Mutations in a minibinder against a Thermoprotei Mrr domain protein

The target is a restriction endonuclease type IV Mrr domain-containing protein from Thermoprotei.

Target sequence: MPKRRGSRLEDLVASRYRKAGYDVRKHLITDMGEIDVFSRRNRKRFAIEVKSGKQTLTSTDVWKHIRKSRSLRAKPKFIVGPNVKFTSKARSIAKELGVSIMRLKFSRRKGRK

Starting binder sequence: MTPAERRRAAEERTFRQKVRLAAARYNPRIKLTDRLLRLLGSIFVDEDAPRPEGMTRDQFTMEFLSIALELLEGKVEDAEAGRSADDDSDFQ

Computed backbone of the complex, before any changes:
């Protein structure tokens, strides 16, 4: 249940959708698990899995998110940091099923002195 | 070919036919590419593929297929309405 990886990226994602006029919920609990970011505006409903750090996501990870998104009648999305990879099969199934994978590339300077 | 390999190949053929029939009944405008059918088959027929705890192979197969068809229907509906398949523009 605890989900702490990607909390800074989750905040960025939530902030950008709110600026675009979406109603946004973080860490939304469903019967199928927790959704990192849920955004809604009119008919647009997105369930967003936010991943950061160095990791590789598999087709199973994509399926699990698809399953969670269904409970909210939301389009599944992945928004990931620069060091997150997907296996070839994970990318292929996401593409074939219309699951958006967006990579944020981010220039974060170290803090000021 | 071993008996296990023959059984697996038969299972993949049966699965692909089930997907084609289910898609045709659900929404005949859903397009099933050979690549998609092979990907789905590899997920459902691969004995080493992890599935949710407590879920039988048949339950996993039926649930995933149902959800996949809903997603594919959404793609068809978006295309027919002229909506962008990529809704990421609102984020960027």
């Amino acid at each position: 249940m605890p989900k702490r990886r990607g909390s800074r990226l989750e905040d960025l994602v939530a902030s950008r959708y709110r600026k675009a006029g979406y109603d946004v919920r973080k860490h939304l609990i469903t019967d199928m698990g927790e959704i990192d970011v849920f955004s809604r505006r009119n008919r647009k409903r997105f369930a967003i899995e936010v991943k950061s750090g160095k990791q590789t996501l598999t087709s199973t990870d994509v399926w699990k998110h698809i399953r969670k998104s269904r409970s909210l009648r939301a389009k599944p999305k992945f928004i990931v940091g620069p060091n997150v990879k997907f296996t070839s099969k994970a990318r292929s199934i996401a593409k074939e099923l219309g699951v958006s994978i967006m990579r944020l590339k981010f220039s974060r300077r170290k803090g000021r002195k | 070919m071993t008996p296990a390999e023959r059984r697996r190949a038969a299972e993949e053929r049966t699965f692909r036919q089930k997907v084609r029939l289910a898609a045709a009944r659900y929404n005949p405008r859903i397009k099933l590419t050979d690549r998609l059918l092979r990907l789905l088959g590899s997920i459902f027929v691969d004995e080493d593929a992890p599935r949710p705890e407590g879920m039988t192979r048949d339950q996993f197969t039926m649930e995933f297929l149902s959800i996949a068809l809903e997603l594919l229907e959404g793609k068809v509906e978006d295309a027919e309405a002229g909506r962008s398949a990529d809704d990421d523009s609102d984020f960027q």

All structures, and every gain, loss or lack of change in binding, are computed estimates rather than measurements.

Round 1 introduces L72K into the binder and is computed to be strongly unfavorable. L72, on helix 3, rests against target L97, whereas the lysine variant cannot be placed reliably on the target. This hydrophobic contact probably tolerates a charge poorly.

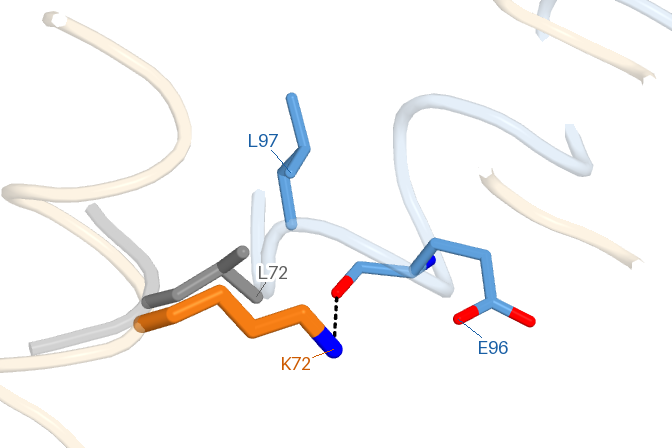
L72K near target E96 and L97, with the old side chain in gray, the new one in orange and target residues in blue. These views use one predicted model apiece and draw its polar contacts as dashes; the text follows the consensus of the predictions, so the two can differ.

In round 2, D90A leaves predicted binding essentially unchanged. The aspartate, in the binder's C-terminal loop, hydrogen-bonds to target Y22 and forms salt bridges with target R41 and K44. Alanine exchanges these for packing against target Y17, which suggests that the polar links are dispensable. The starting design remains the running best.

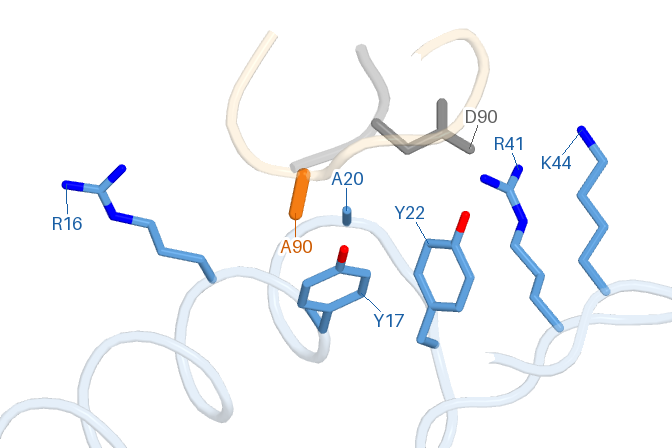
D90A among target Y17, Y22, R41 and K44.

Round 3 tests E70I+G74Q, which is predicted to bind more tightly and becomes the running best. On helix 3, isoleucine replaces a salt bridge to target R70 with packing, plausibly along the arginine's aliphatic stem, and Q74 grazes the same residue. Binder L40 and I43 also gain contacts with target I93 and W63, respectively. Neither mutation can be credited alone.

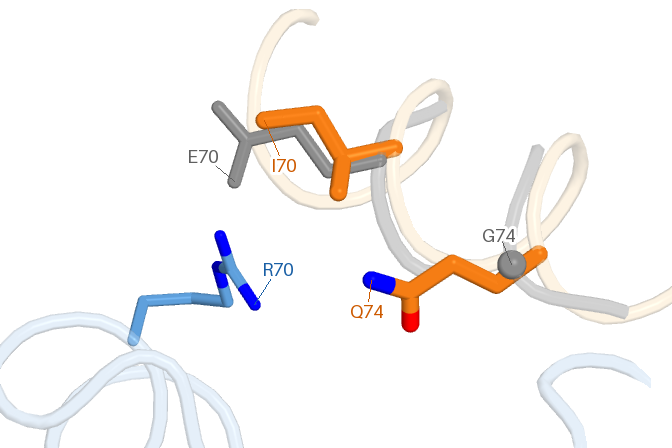
E70I+G74Q beside target R70.

With L39I+D90T in round 4, predicted binding is reduced. On helix 2, I39 keeps the contact with target S92 and adds I93, but binder L40 and I43 lose their recently gained contacts. T90 trades the aspartate's polar links for packing against target R16 and Y17. Since alanine is tolerated there, losing those links is unlikely to be the whole explanation.

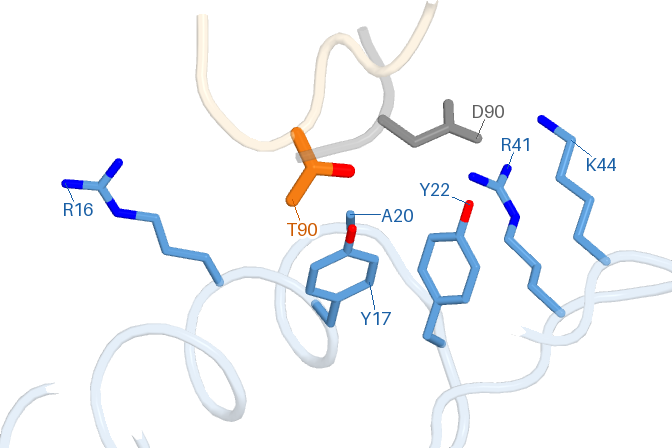
D90T with target R16, Y17, Y22, R41 and K44.

The round 5 variant, I70E+A85P, is predicted to bind more weakly. E70 restores the salt bridge to target R70, while proline removes the contact between binder loop residue 85 and target G98. The result fits a preference for isoleucine at position 70, although the proline could equally be responsible.

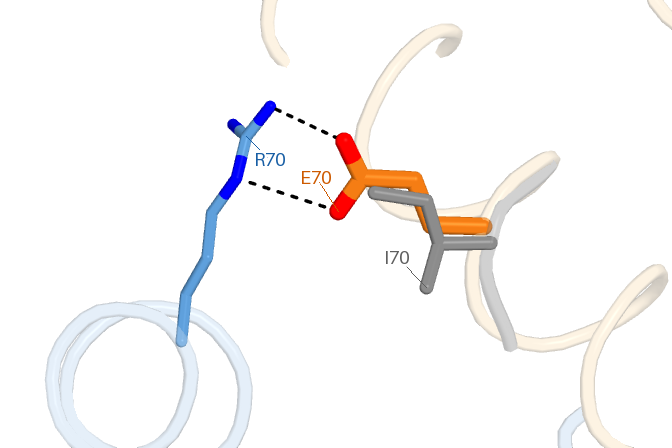
I70E next to target R70.

In round 6, R35N+F91H is computed to be unfavorable. Binder F91 occupies a largely hydrophobic pocket formed by target V13, R16, Y17, I79, M102 and L104. The more polar histidine makes no lasting contact, and neighboring D90 lets go of target Y22. These losses probably outweigh a new hydrogen bond from N35 to target E96.

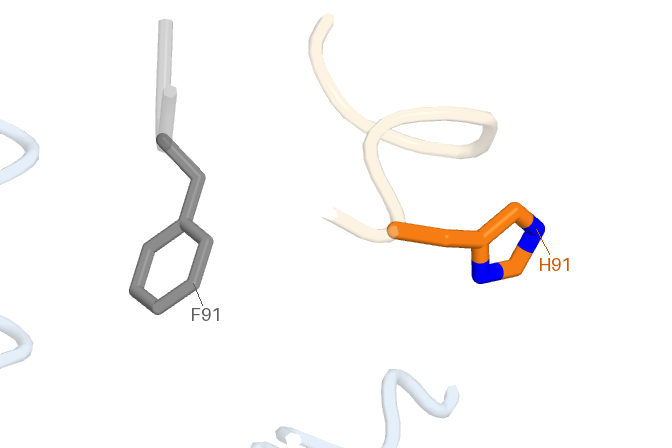
F91H, with the old binder overlaid on the new pose and no target residue near enough to draw.

Round 7 makes the single mutation F64W, and predicted binding is reduced. On helix 3, F64 lies against target W63, and tryptophan additionally reaches target I66 and L97. Binder I43, however, loses its contact with W63, so the larger ring may disturb the packing around it.

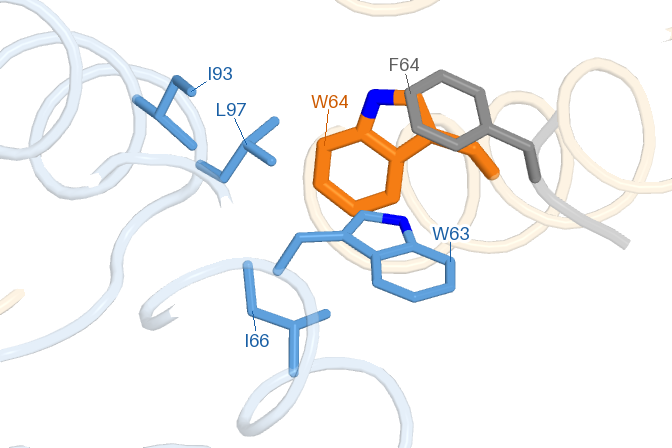
F64W among target W63, I66, I93 and L97.

D78V+D88L, in round 8, is predicted to bind more weakly. Salt bridges from binder D78 to target K75 and from binder D88 to target K77 both disappear. V78 finds no stable partner, and L88 merely retains the contact with target M102. Acidic side chains appear better suited to these lysines, though the two effects are not separated.

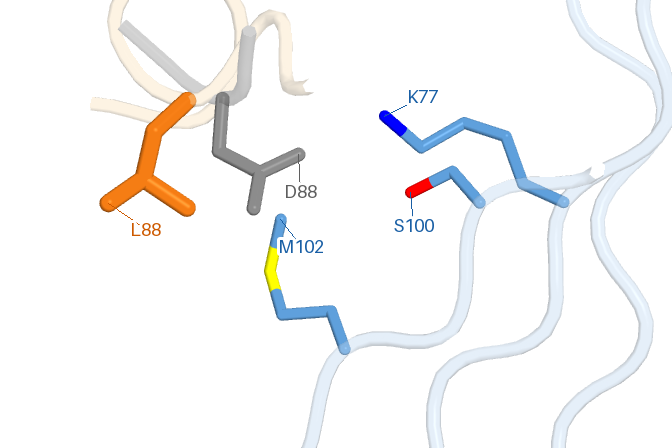
D88L with target K77, S100 and M102.

Round 9 combines L36R+L72M and is computed to be unfavorable. R36 turns a packing contact with target E96 into a salt bridge, and M72 still meets target L97. Elsewhere, binder I43 parts from target W63 and binder I67 from target R67. The added charge pair apparently fails to offset looser packing.

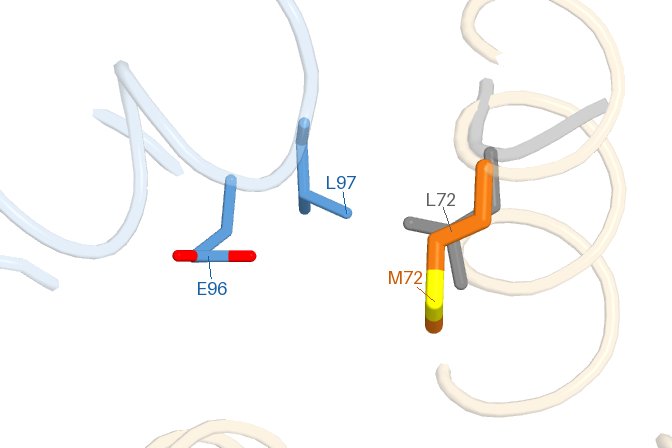
L72M beside target E96 and L97.

For S42R in round 10, predicted binding is reduced. The serine on helix 2 hydrogen-bonds to target K89, whereas arginine only skims it. Losing that bond and placing a positive charge beside a lysine are both plausible costs.

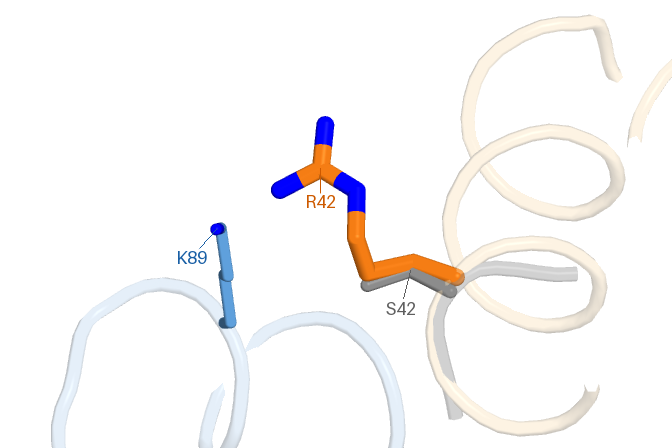
S42R next to target K89.

In round 11, I67V+L71F is predicted to bind much more weakly. The shorter V67 keeps target W63 and R70 but loses R67. F71 stays on target I66, leaves L97 and reaches S69, R70 and P76. Binder L40 and I43 also lose contacts, suggesting that the fit of both helices depends on side-chain shape here as well as hydrophobicity.

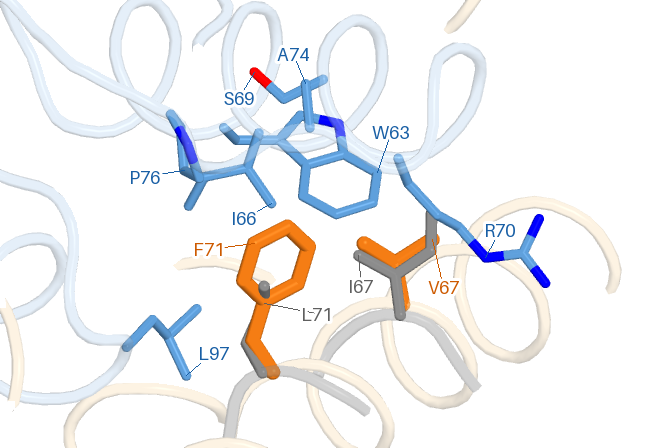
I67V+L71F among target W63, I66, S69, R70, P76 and L97.

Round 12 tests L40N+E63K, which is computed to be highly unfavorable. Binder L40 lies against target I93 and L97, and binder E63 forms a salt bridge with target R67; neither replacement holds a contact. Lost hydrophobic packing and a positive charge near the arginine may both contribute.

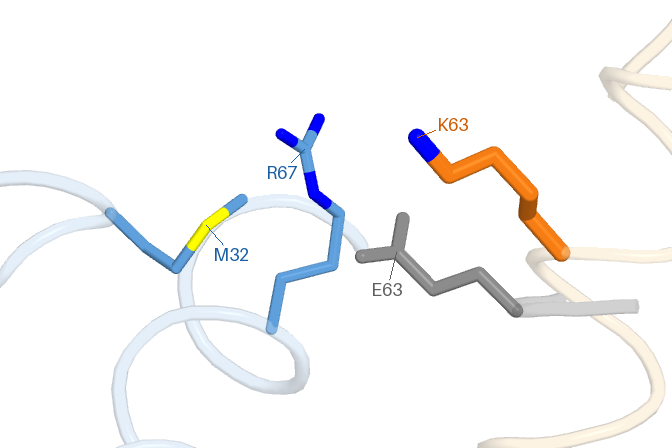
E63K with target M32 and R67.

With E47M+I67M in round 13, predicted binding is about the same, and the pair is not retained. M47 exchanges a hydrogen bond to target T60 for packing against T60 and W63. M67 keeps the isoleucine's partners and adds target I66, suggesting that position 67 can accommodate a flexible hydrophobic chain.

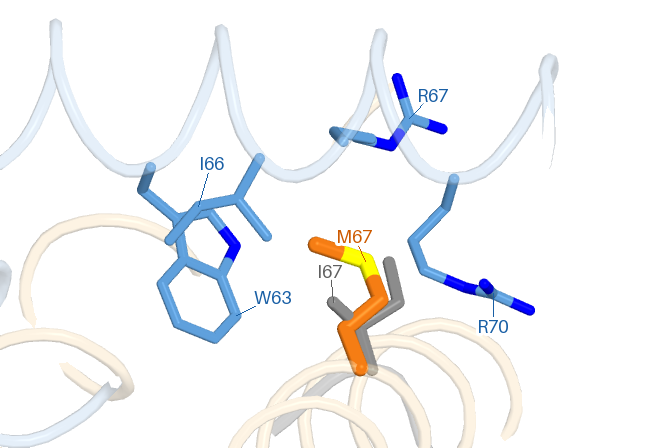
I67M among target W63, I66, R67 and R70.

L39I+A68E, in round 14, sharply reduces predicted binding. Beforehand, binder L39 contacts target S92, and binder A68 sits just within reach of target W63 and L97. The variant yields no reliable complex. Glutamate beside those hydrophobic residues is a plausible cause, as the earlier pair containing L39I does less harm, but it is not tested alone.

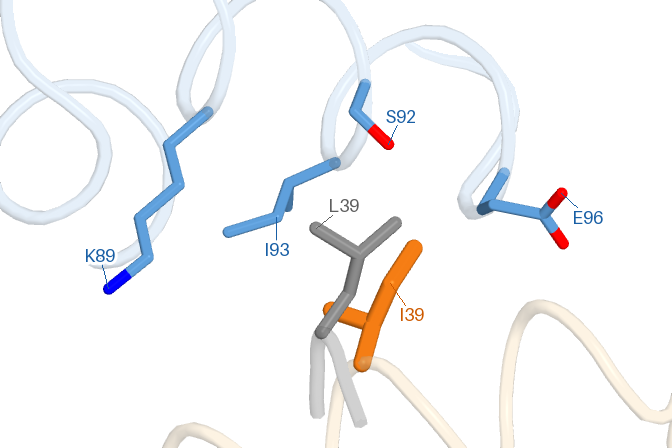
L39I near target K89, S92, I93 and E96.

Round 15 introduces E47Q, and predicted binding is improved. The glutamate on helix 2 hydrogen-bonds to target T60, while glutamine has no persistent contact in this model, and binder L40 loses its packing against target I93. The contacts do not explain the gain. E47Q joins E70I+G74Q in the running best.

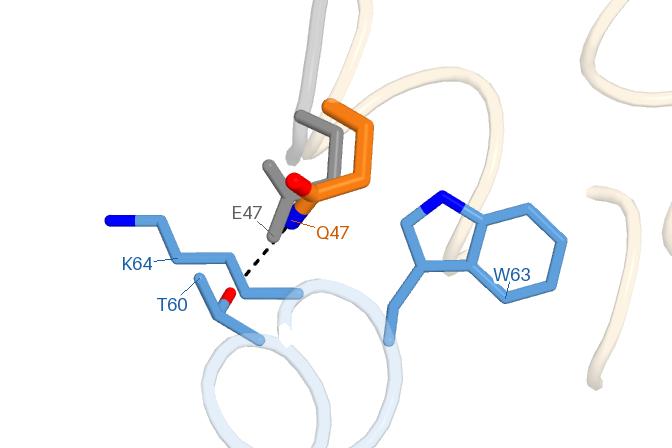
E47Q with target T60, W63 and K64.

In round 16, I43Y+F91D is computed to be strongly unfavorable. Binder I43 contacts target I93, whereas tyrosine lies against target S59, T60 and W63, and helix 2 loses salt bridges to target K89 and E96. D91 gives up all of the phenylalanine's pocket contacts, as expected for a small charged group at a hydrophobic site. Either mutation could be costly.

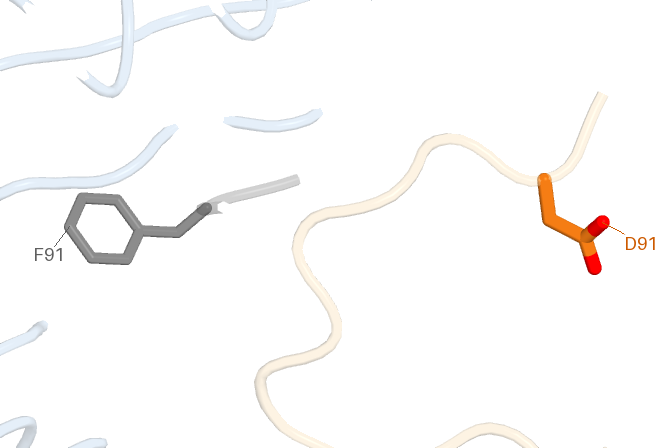
F91D, with the old binder superimposed on the new pose and no target residue close enough to show.

The round 17 variant, F64K+L72V, is predicted to bind far more weakly. K64 still contacts target W63 but puts a charged chain in place of an aromatic ring, and the shorter V72 scarcely reaches target L97. Binder S42 also loses its hydrogen bond to target K89. Poorer coverage of the target's hydrophobic face is a likely explanation.

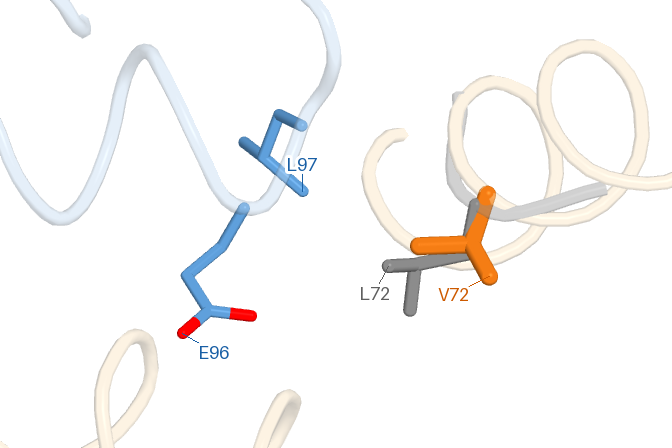
L72V near target E96 and L97.

For L40Y+F91W in round 18, predicted binding is greatly reduced. Y40 loses the leucine's marginal contacts with target I93 and L97, while W91 meets the same pocket residues as phenylalanine. Binder L36 and S42 disengage from target E96 and K89, respectively. Tyrosine may unsettle helix 2, although a strained tryptophan fit cannot be excluded.

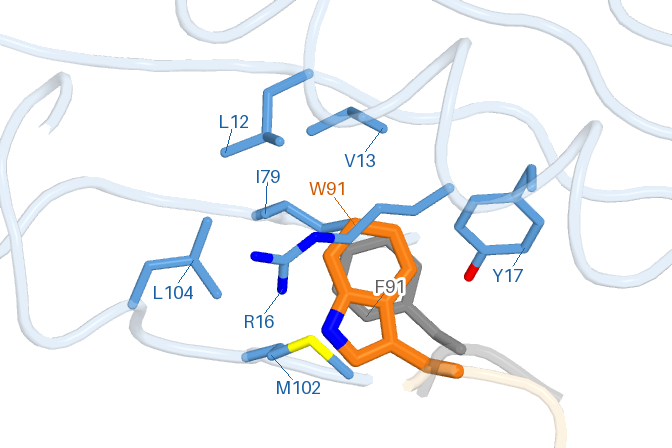
F91W among target V13, R16, Y17, I79, M102 and L104.

Round 19 tests R35N+D48L, which is computed to be favorable and is carried forward. Binder R35 hydrogen-bonds to target S92 and forms a salt bridge with target E96, whereas N35 only brushes E96. Position 48 has no stable target contact before or after, but neighboring Q47 now settles against target T60. The contacts offer little explanation, and neither mutation is isolated.

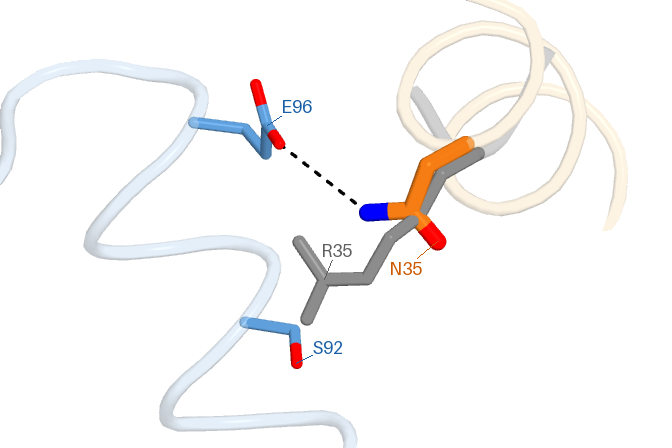
R35N beside target S92 and E96.

The best design overall carries R35N+E47Q+D48L+E70I+G74Q. It is predicted to bind much more tightly than the starting design, with a confidently modelled interface.

Final binder sequence: MTPAERRRAAEERTFRQKVRLAAARYNPRIKLTDNLLRLLGSIFVDQLAPRPEGMTRDQFTMEFLSIALILLEQKVEDAEAGRSADDDSDFQ

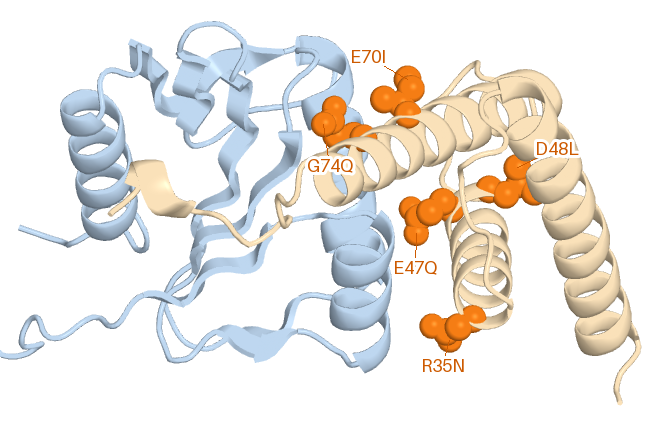
The whole final complex, with the target in pale blue, the binder in pale orange and side chains that differ from the start as orange spheres.

The predictions favor a binder that covers target W63, I66, I93 and L97 with closely fitting hydrophobic side chains: aliphatic L39, I43, I67, L71 and L72, together with aromatic F64. They also favor phenylalanine at binder position 91 for the separate pocket around target V13, Y17 and I79. Around these patches, the preferred design keeps acidic residues at 46, 63, 78 and 88, facing target K89, R67, K75 and K77, respectively, and a small hydrogen-bonding serine at 42. Not every salt bridge appears necessary: alanine is tolerated at binder position 90, and I70 with Q74 and N35 with L48 are favored as pairs. Glutamine is preferred to glutamate at 47.

The clearest binder changes to avoid are lysine at 72, arginine at 42 and tryptophan at 64. With less certainty, because the mutations come in pairs, the predictions also disfavor charges at 64 or 68, polar residues at 91, replacing L40, reshaping 67 and 71 together, and removing the acids at 63, 78 and 88.